# Substitutions in a nanobody against the head-to-tail stopper

Target, the head-to-tail stopper: MDPQKFRKKPLVIEAMRFTGSMNSAEQIAAWCGGRADFDPKPSDPTDANVSIAIPTLEGTMRASCGDYVIRGVQGEFYPCKPDIFEATYEAAD

Starting nanobody, numbered sequentially along its chain: EVQLLESGGGLVQPGGSLRLSCAASGFTSDYDVMSWVRQAPGKGPEWVSGISEYSGRTYYADSVKGRFTISRDNSKNTLYLQMNSLRAEDTAVYYCARYTRTSSGKFKYYRGQGTLVTVSS

Predicted starting complex, target first:
């Protein structure tokens, strides 16, 4: 049995790029209904992790610095790695 | 250049209260988070609390949650830490700190000279 080939319908989606700042995280969280988290590293408070908690049907997913947050065709939000996003999407009019 | 000056430290009995202030001055870019960091004698630095400059949302270490309140006066570029129900374990030098994002996505850390808080009976 061989896999069948399919082509994805050409749909326009919305996305925001998470630049890694708390400002960026909070704006994206407001848009997607998630939460921006600020986590100083336990052993080095001079460094901190910033991430976005995104509610999905399969649980909470997290966006890291550089990720895109996508609103899918059913209105669902999810994170996408930047190299994957840039390989699969282009700007729309 | 950025300058941070902490004040309000001192000697207080357990269960007492203190309010720390941090005056910021100098040319600055946008900041993501302002924080309080403390360092007890003979120990490494410990992050205490932070406030987002965009939303004003506040964050606390578990060790101080419910006892400390961070706040900011938007018009004066001044950060505060209200410390209630103080314990001996809170004895430390308290630093006001700024985190600013670098082009690599990491935060660059700046702090003042600190203000000493001693909690002792």
């Amino acid at each position: 049995m061989d896999p069948q080939k399919f082509r994805k319908k050409p749909l326009v989606i919305e996305a925001m790029r998470f630049t890694g700042s708390m400002n960026s995280a909070e704006q994206i969280a407001a848009w997607c209904g998630g939460r921006a988290d600020f986590d100083p590293k336990p052993s080095d408070p001079t460094d901190a992790n910033v991430s976005i908690a995104i509610p999905t049907l399969e649980g909470t997913m997290r966006a890291s610095c550089g990720d895109y947050v996508i609103r899918g065709v059913q209105g669902e939000f999810y994170p996408c790695k930047p190299d994957i996003f840039e390989a699969t999407y282009e700007a729309a009019d | 250049e950025v300058q941070l000056l902490e004040s309000g430290g001192g000697l207080v009995q357990p269960g007492g209260s203190l309010r720390l202030s941090c005056a910021a001055s100098g040319f600055t870019s946008d900041y993501d988070v302002m924080s309080w960091v403390r360092q007890a004698p003979g120990k490494g630095p410990e992050w205490v609390s932070g406030i987002s400059e965009y939303s004003g949302r506040t964050y606390y270490a578990d060790s101080v949650k419910g006892r400390f309140t961070i706040s900011r006066d938007n018009s004066k570029n001044t950060l505060y830490l209200q410390m209630n129900s103080l314990r001996a374990e809170d004895t430390a030098v308290y630093y006001c700190a700024r985190y600013t994002r670098t082009s690599s996505g990491k935060f660059k850390y700046y702090r003042g000279q600190g203000t000493l808080v001693t909690v002792s009976s």

All structures here are computed models, and the binding outcomes are predicted from them rather than measured.

## S55G+F107L

What happens when the starting nanobody, the first reference, takes S55G in CDR2 and F107L in CDR3?

Result: Predicted affinity decreases. In the reference, binder Ser55 hydrogen-bonds to Glu26 on a target helix, and binder Phe107 rests against target Val50. Glycine removes the hydroxyl and leucine the aromatic ring. Either loss could matter, but the mutant cannot be placed reliably on the target.

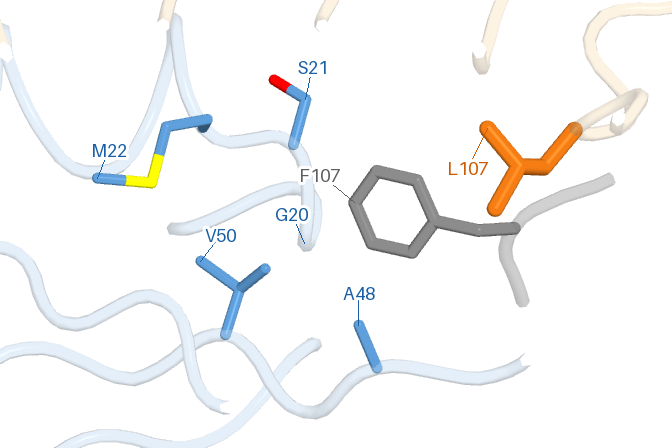
F107L overlaid on the reference pose near target Met22, Ala48 and Val50, with the old side chain gray, the new one orange and the target residues blue. The close-ups each come from a single predicted structure, whose polar contacts are dashed; the text goes by what most predictions agree on, which may be fewer bonds.

## R57F

How does phenylalanine fare in place of Arg57 in CDR2?

Result: It lowers predicted affinity. Binder Arg57 lies against target Arg35 despite their like charges and hydrogen-bonds to the backbone of target Ala36. Phenylalanine removes the repulsion but cannot make that bond, which may be the greater cost. Its own contacts are uncertain.

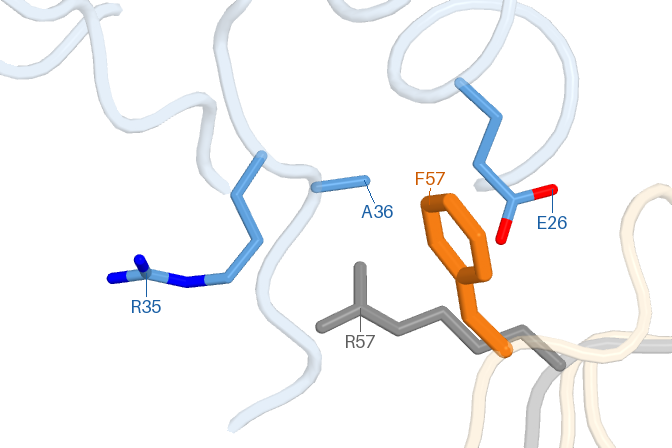
R57F beside target Glu26, Arg35 and Ala36.

## S55T

What does threonine do at binder position 55?

Result: Predicted affinity decreases. Threonine keeps a hydroxyl like the one Ser55 offers target Glu26, yet no dependable binding arrangement emerges. Its added methyl group may crowd the site or turn the hydroxyl away.

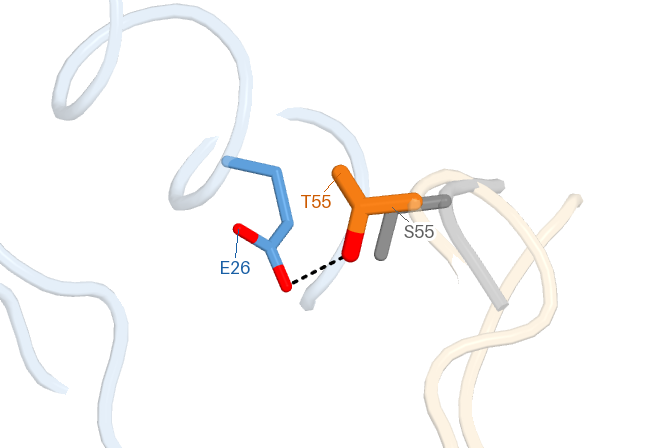
S55T next to target Glu26.

## Y54P

What follows when Tyr54 in CDR2 becomes proline?

Result: Predicted affinity falls. Binder Tyr54 lies across target Asn23, Glu26 and Gln27. Proline offers less surface and restricts the backbone, so it could reshape the loop, although the mutant's placement is too uncertain to confirm this.

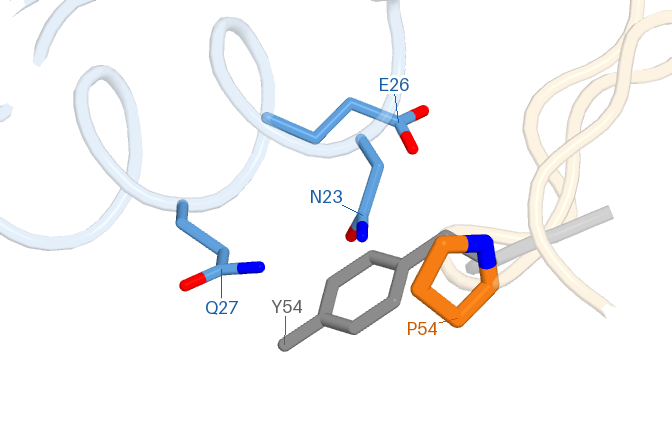
Y54P overlaid on the reference pose, with target Asn23, Glu26 and Gln27.

## V33A+F107L

How do V33A in CDR1 and F107L in CDR3 act together?

Result: The pair decreases predicted affinity. Binder Val33 touches target Met22 and Phe38, while binder Phe107 meets target Val50. Shrinking both side chains plausibly loosens the hydrophobic fit, but there is no reliable model of the new contacts.

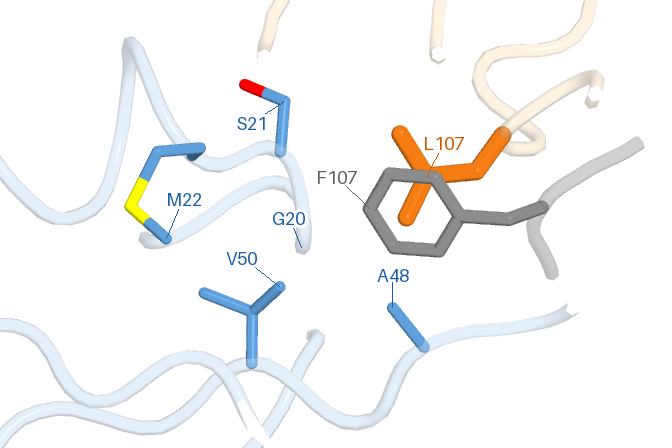
F107L near target Met22, Ala48 and Val50.

## S55N+R57M

What if CDR2 takes asparagine at 55 and methionine at 57?

Result: Predicted affinity goes down. The substitutions replace the binder's hydrogen-bond donors to target Glu26 and Ala36, one with a longer amide and the other with a nonpolar chain. How this mutant sits is unresolved, and the two effects cannot be separated.

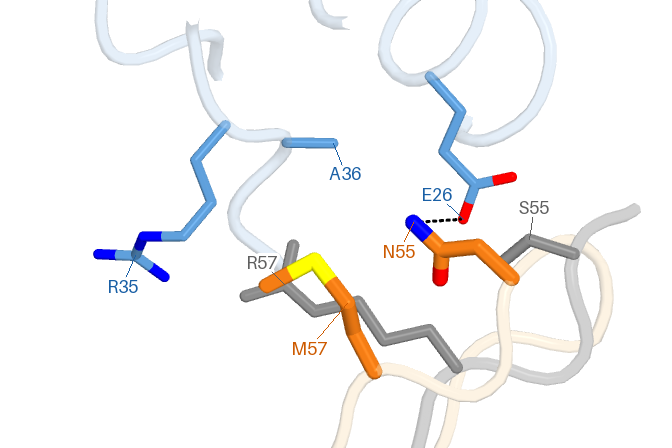
S55N+R57M with target Glu26, Arg35 and Ala36.

## S55G+S104G

What comes of turning binder Ser55 and Ser104 into glycines?

Result: Predicted affinity decreases, leaving the starting nanobody as the reference. Ser104 in CDR3 has no stable target contact, whereas binder Ser55 bonds to target Glu26. Losing that bond is a plausible cause, though the mutant yields no trustworthy complex.

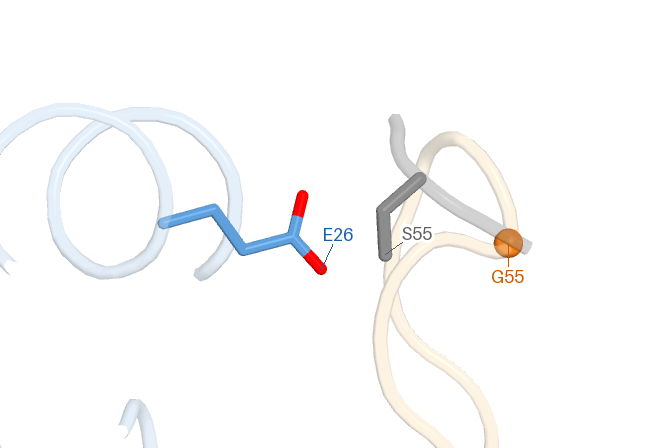
S55G beside target Glu26.

## R101Y+S104G

How does the binder respond to R101Y and S104G, both in CDR3?

Result: Predicted affinity increases greatly, and this mutant becomes the reference. Binder Tyr101 keeps the arginine's hydrogen bond to the target Thr19 backbone and its contact with target Ser21, and adds packing against target Gly20. Binder Gly104 just grazes target Cys65. A flat ring may suit this target loop of small residues, and glycine may help CDR3 settle, but neither is tested alone here.

Elsewhere, binder Tyr59 trades contact with target Phe38 for a hydrogen bond to Glu26. Binder Asp32 leaves target Ser21, and binder Arg57 loses its bond to target Ala36.

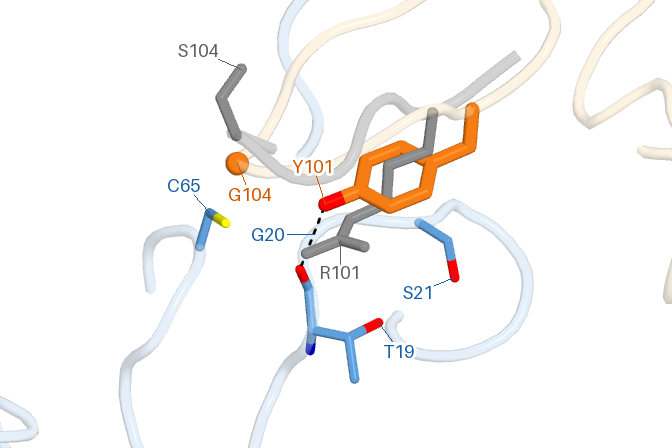
R101Y+S104G with target Thr19, Gly20, Ser21 and Cys65.

## Y99V+G105M

What is the effect of valine at 99 and methionine at 105 in CDR3?

Result: Predicted affinity drops. Binder Tyr99 packs against target Phe38, Pro45 and Ala48 and hydrogen-bonds to that proline's backbone, while valine makes no lasting contact. Binder Met105 presses on target Cys65, which glycine only brushed. Binder Tyr31 and Asp32 gain bonds to target Asn23, but the lost ring, the added bulk or both appear to outweigh them.

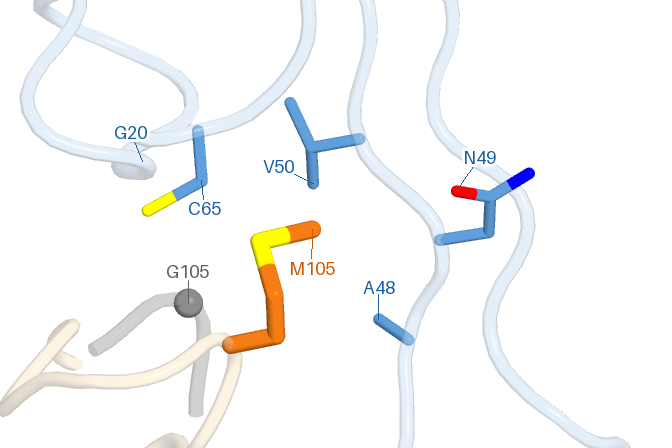
G105M among target Gly20, Ala48, Asn49, Val50 and Cys65.

## Y59K+Y101N

What if binder Tyr59 in CDR2 becomes lysine and Tyr101 becomes asparagine?

Result: Predicted affinity is about unchanged, and the reference stays. Binder Lys59 gives up target Met22 and Glu26 for a salt bridge with Asp39 and a bond to the Phe38 backbone. Binder Asn101 still touches target Ser21 and bonds to the backbone of Gly20 instead of Thr19. These new polar contacts may offset what the two rings supplied.

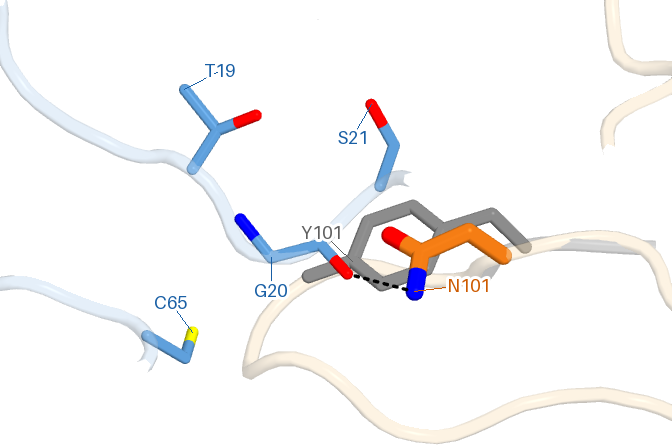
Y101N near target Thr19, Gly20, Ser21 and Cys65.

## T102I

What does isoleucine do in place of Thr102 in CDR3?

Result: Predicted affinity increases, and T102I is carried forward. Neither side chain touches the target steadily, so direct contacts do not explain the gain. Binder Tyr31 newly meets target Asn23, and binder Tyr54 gains a hydrogen bond to target Gln27, suggesting an indirect effect on how the loops sit.

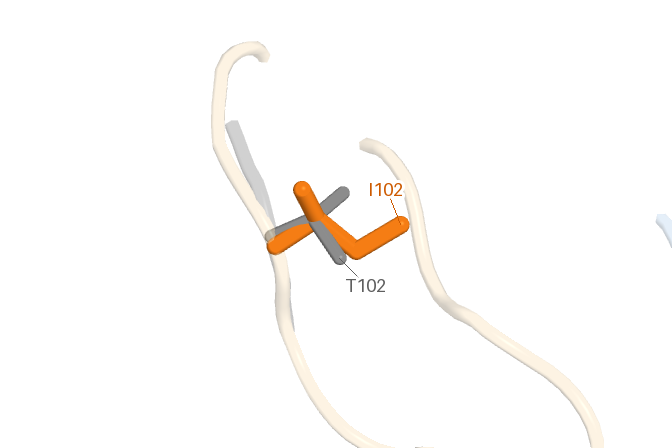
T102I, with no target residue near enough to be drawn.

## S35P+S55L

How does the binder fare with S35P in CDR1 and S55L in CDR2?

Result: Predicted affinity decreases sharply. Binder Pro35 loses the serine's faint contact with target Phe38. Binder Leu55 bonds to target Glu26 through its backbone, but sets a nonpolar side chain against the acid where a hydroxyl was. That mismatch, or backbone strain from proline, could explain the decline. The contacts gained with T102I also disappear.

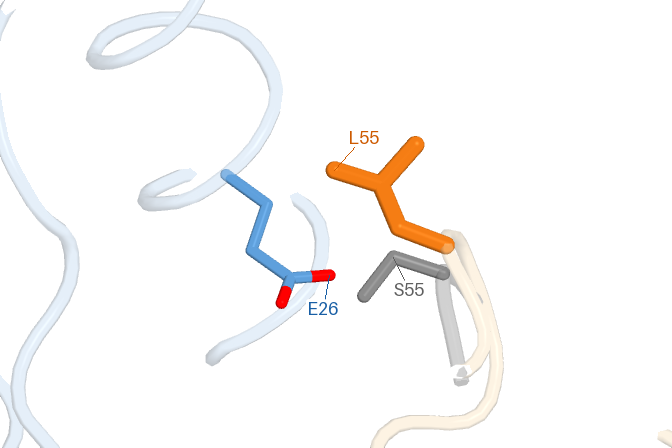
S55L next to target Glu26.

## Y101R+I102T

What happens when binder positions 101 and 102 return to their starting residues?

Result: There is a large decrease in predicted affinity. Binder Arg101 still touches target Gly20 and Ser21, but its hydrogen bond moves from the Thr19 backbone to that of Gly20. Binder Thr102 makes no steady contact. Only S104G now distinguishes the mutant from the start, which suggests that this glycine alone does not account for the earlier gains.

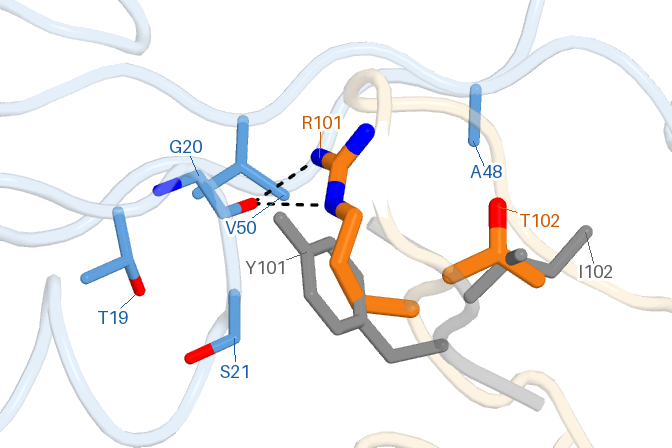
Y101R+I102T with target Thr19, Gly20, Ser21, Ala48 and Val50.

## Y101F+Y109N

What follows from phenylalanine at 101 and asparagine at 109 in CDR3?

Result: Predicted affinity decreases. Binder Phe101 covers target Thr19, Gly20 and Ser21 but has no hydroxyl to bond with the Thr19 backbone. Binder Asn109 still meets target Thr46, with a smaller side chain than tyrosine. Either the missing bond or the missing ring may be responsible.

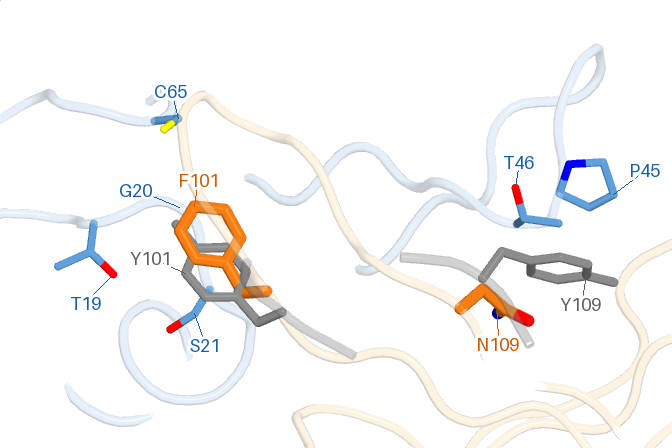
Y101F+Y109N with target Thr19, Gly20, Ser21, Pro45 and Thr46.

## Y31N+Y54N

What if asparagines replace Tyr31 in CDR1 and Tyr54 in CDR2?

Result: Predicted affinity rises, and both substitutions join the reference. Where binder Tyr31 simply leaned on target Asn23, Asn31 hydrogen-bonds to that residue's backbone and both touches and bonds to target Ser21. Binder Asn54 stays against target Asn23, gives up Gln27 and now hydrogen-bonds to Glu26. Short amides seem to suit the polar groups around this helix, even though binder Val33 loses target Met22 and binder Tyr59 loses its bond to target Glu26. The gain belongs to the pair.

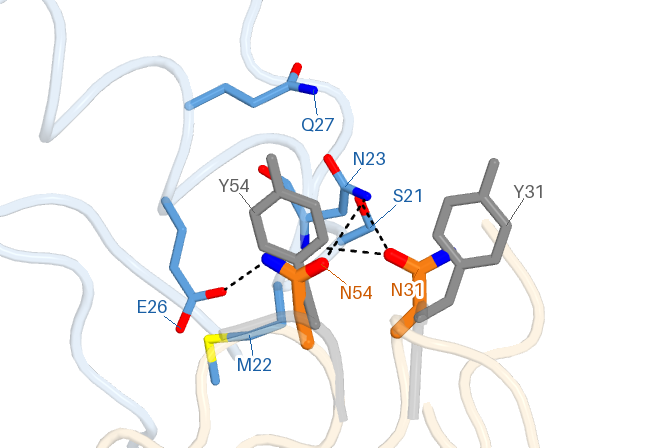
Y31N+Y54N with target Ser21, Met22, Asn23, Glu26 and Gln27.

## V33E+Y101H

How do glutamate at binder position 33 and histidine at 101 perform?

Result: Predicted affinity falls steeply. Binder Glu33 touches target Phe38 as valine did, but brings a charge to a hydrophobic surface, which is probably costly. Binder His101 keeps target Gly20 and Ser21 but lacks the bond to Thr19. Binder Asn31 also loses its hold on target Ser21 and Asn23.

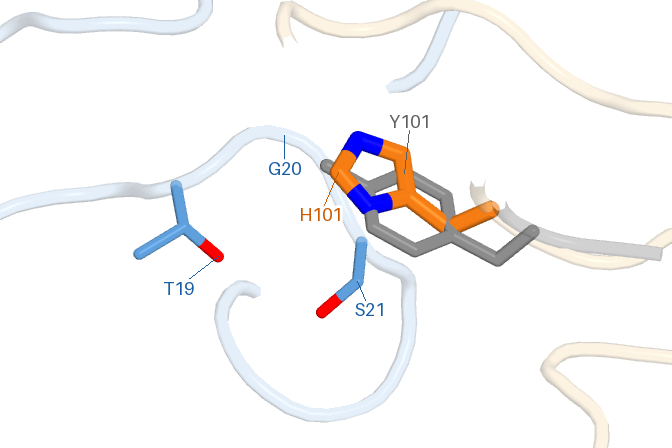
Y101H beside target Thr19, Gly20 and Ser21.

## Y109V

What does valine do in place of binder Tyr109?

Result: It decreases predicted affinity. Both side chains contact target Thr46, but the surroundings shift: binder Phe107 gains contacts with target Thr46 and Ala48, while binder Asn31 loses its bonds to target Ser21 and Asn23. The larger tyrosine may help maintain the binder's orientation.

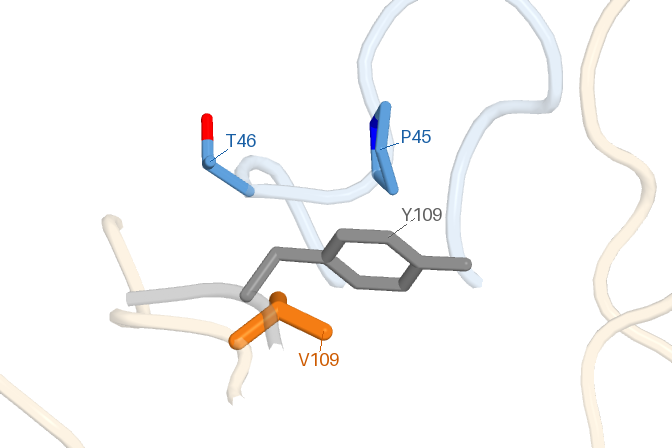
Y109V near target Pro45 and Thr46.

## G105L

What happens when Gly105 in CDR3 becomes leucine?

Result: Predicted affinity decreases greatly. Binder Gly105 skims target Thr19, Gly20, Ala48, Asn49 and Cys65, whereas leucine packs against target Val50 and Cys65. The added contacts do not explain the loss. Tight space or a backbone shape that favors glycine might, and either would also fit the earlier mutant containing G105M.

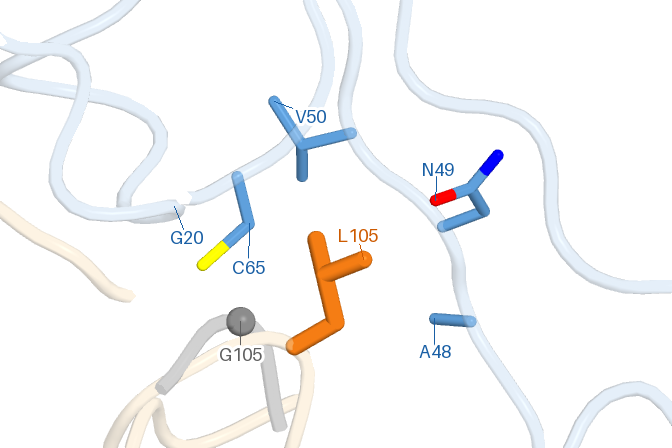
G105L among target Gly20, Ala48, Asn49, Val50 and Cys65.

## Y31N+Y54N+R101Y+T102I+S104G

Which design comes out best overall?

The last reference carries these five substitutions, and its predicted affinity is far higher than that of the starting nanobody. Its interface is modelled with confidence.

Final nanobody: EVQLLESGGGLVQPGGSLRLSCAASGFTSDNDVMSWVRQAPGKGPEWVSGISENSGRTYYADSVKGRFTISRDNSKNTLYLQMNSLRAEDTAVYYCARYTYISGGKFKYYRGQGTLVTVSS

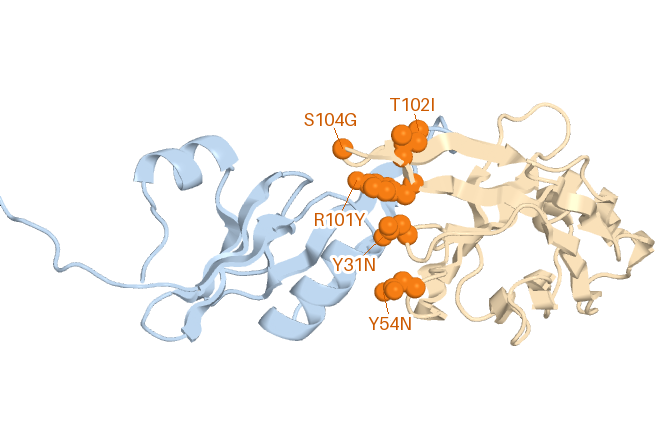
The whole final complex, with the target pale blue, the binder pale orange and the side chains that differ from the start as orange spheres.

What does this target want from a binder?

Around the target helix, the predictions favor compact hydrogen-bonding side chains. Binder Asn31 engages target Ser21 and Asn23, while binder Ser52, Asn54 and Ser55 converge on target Glu26. Every mutant that replaces Ser55 has lower predicted affinity, although only threonine is tested alone.

Over the target's strands and loops, the predictions favor aromatic and hydrophobic residues. Binder Val33, Trp47, Tyr59, Tyr99 and Phe107 surround target Phe38, and framework residues Val37 and Pro45 meet the target's own Pro45. Binder tyrosines 59, 99 and 101 combine packing with hydrogen bonds to the target backbone, though Lys59 with Asn101 does about as well in an earlier reference. Binder Tyr109 is preferred against target Thr46, and binder Ile102 helps without a steady contact of its own.

The predictions argue against bulk at binder position 105, proline at 54, nonpolar replacements for Arg57 and a smaller side chain at 109. On the weaker evidence of paired substitutions, they also disfavor alanine or glutamate at 33, proline at 35, loss of the ring at 99 or 107, and arginine, histidine or phenylalanine at 101.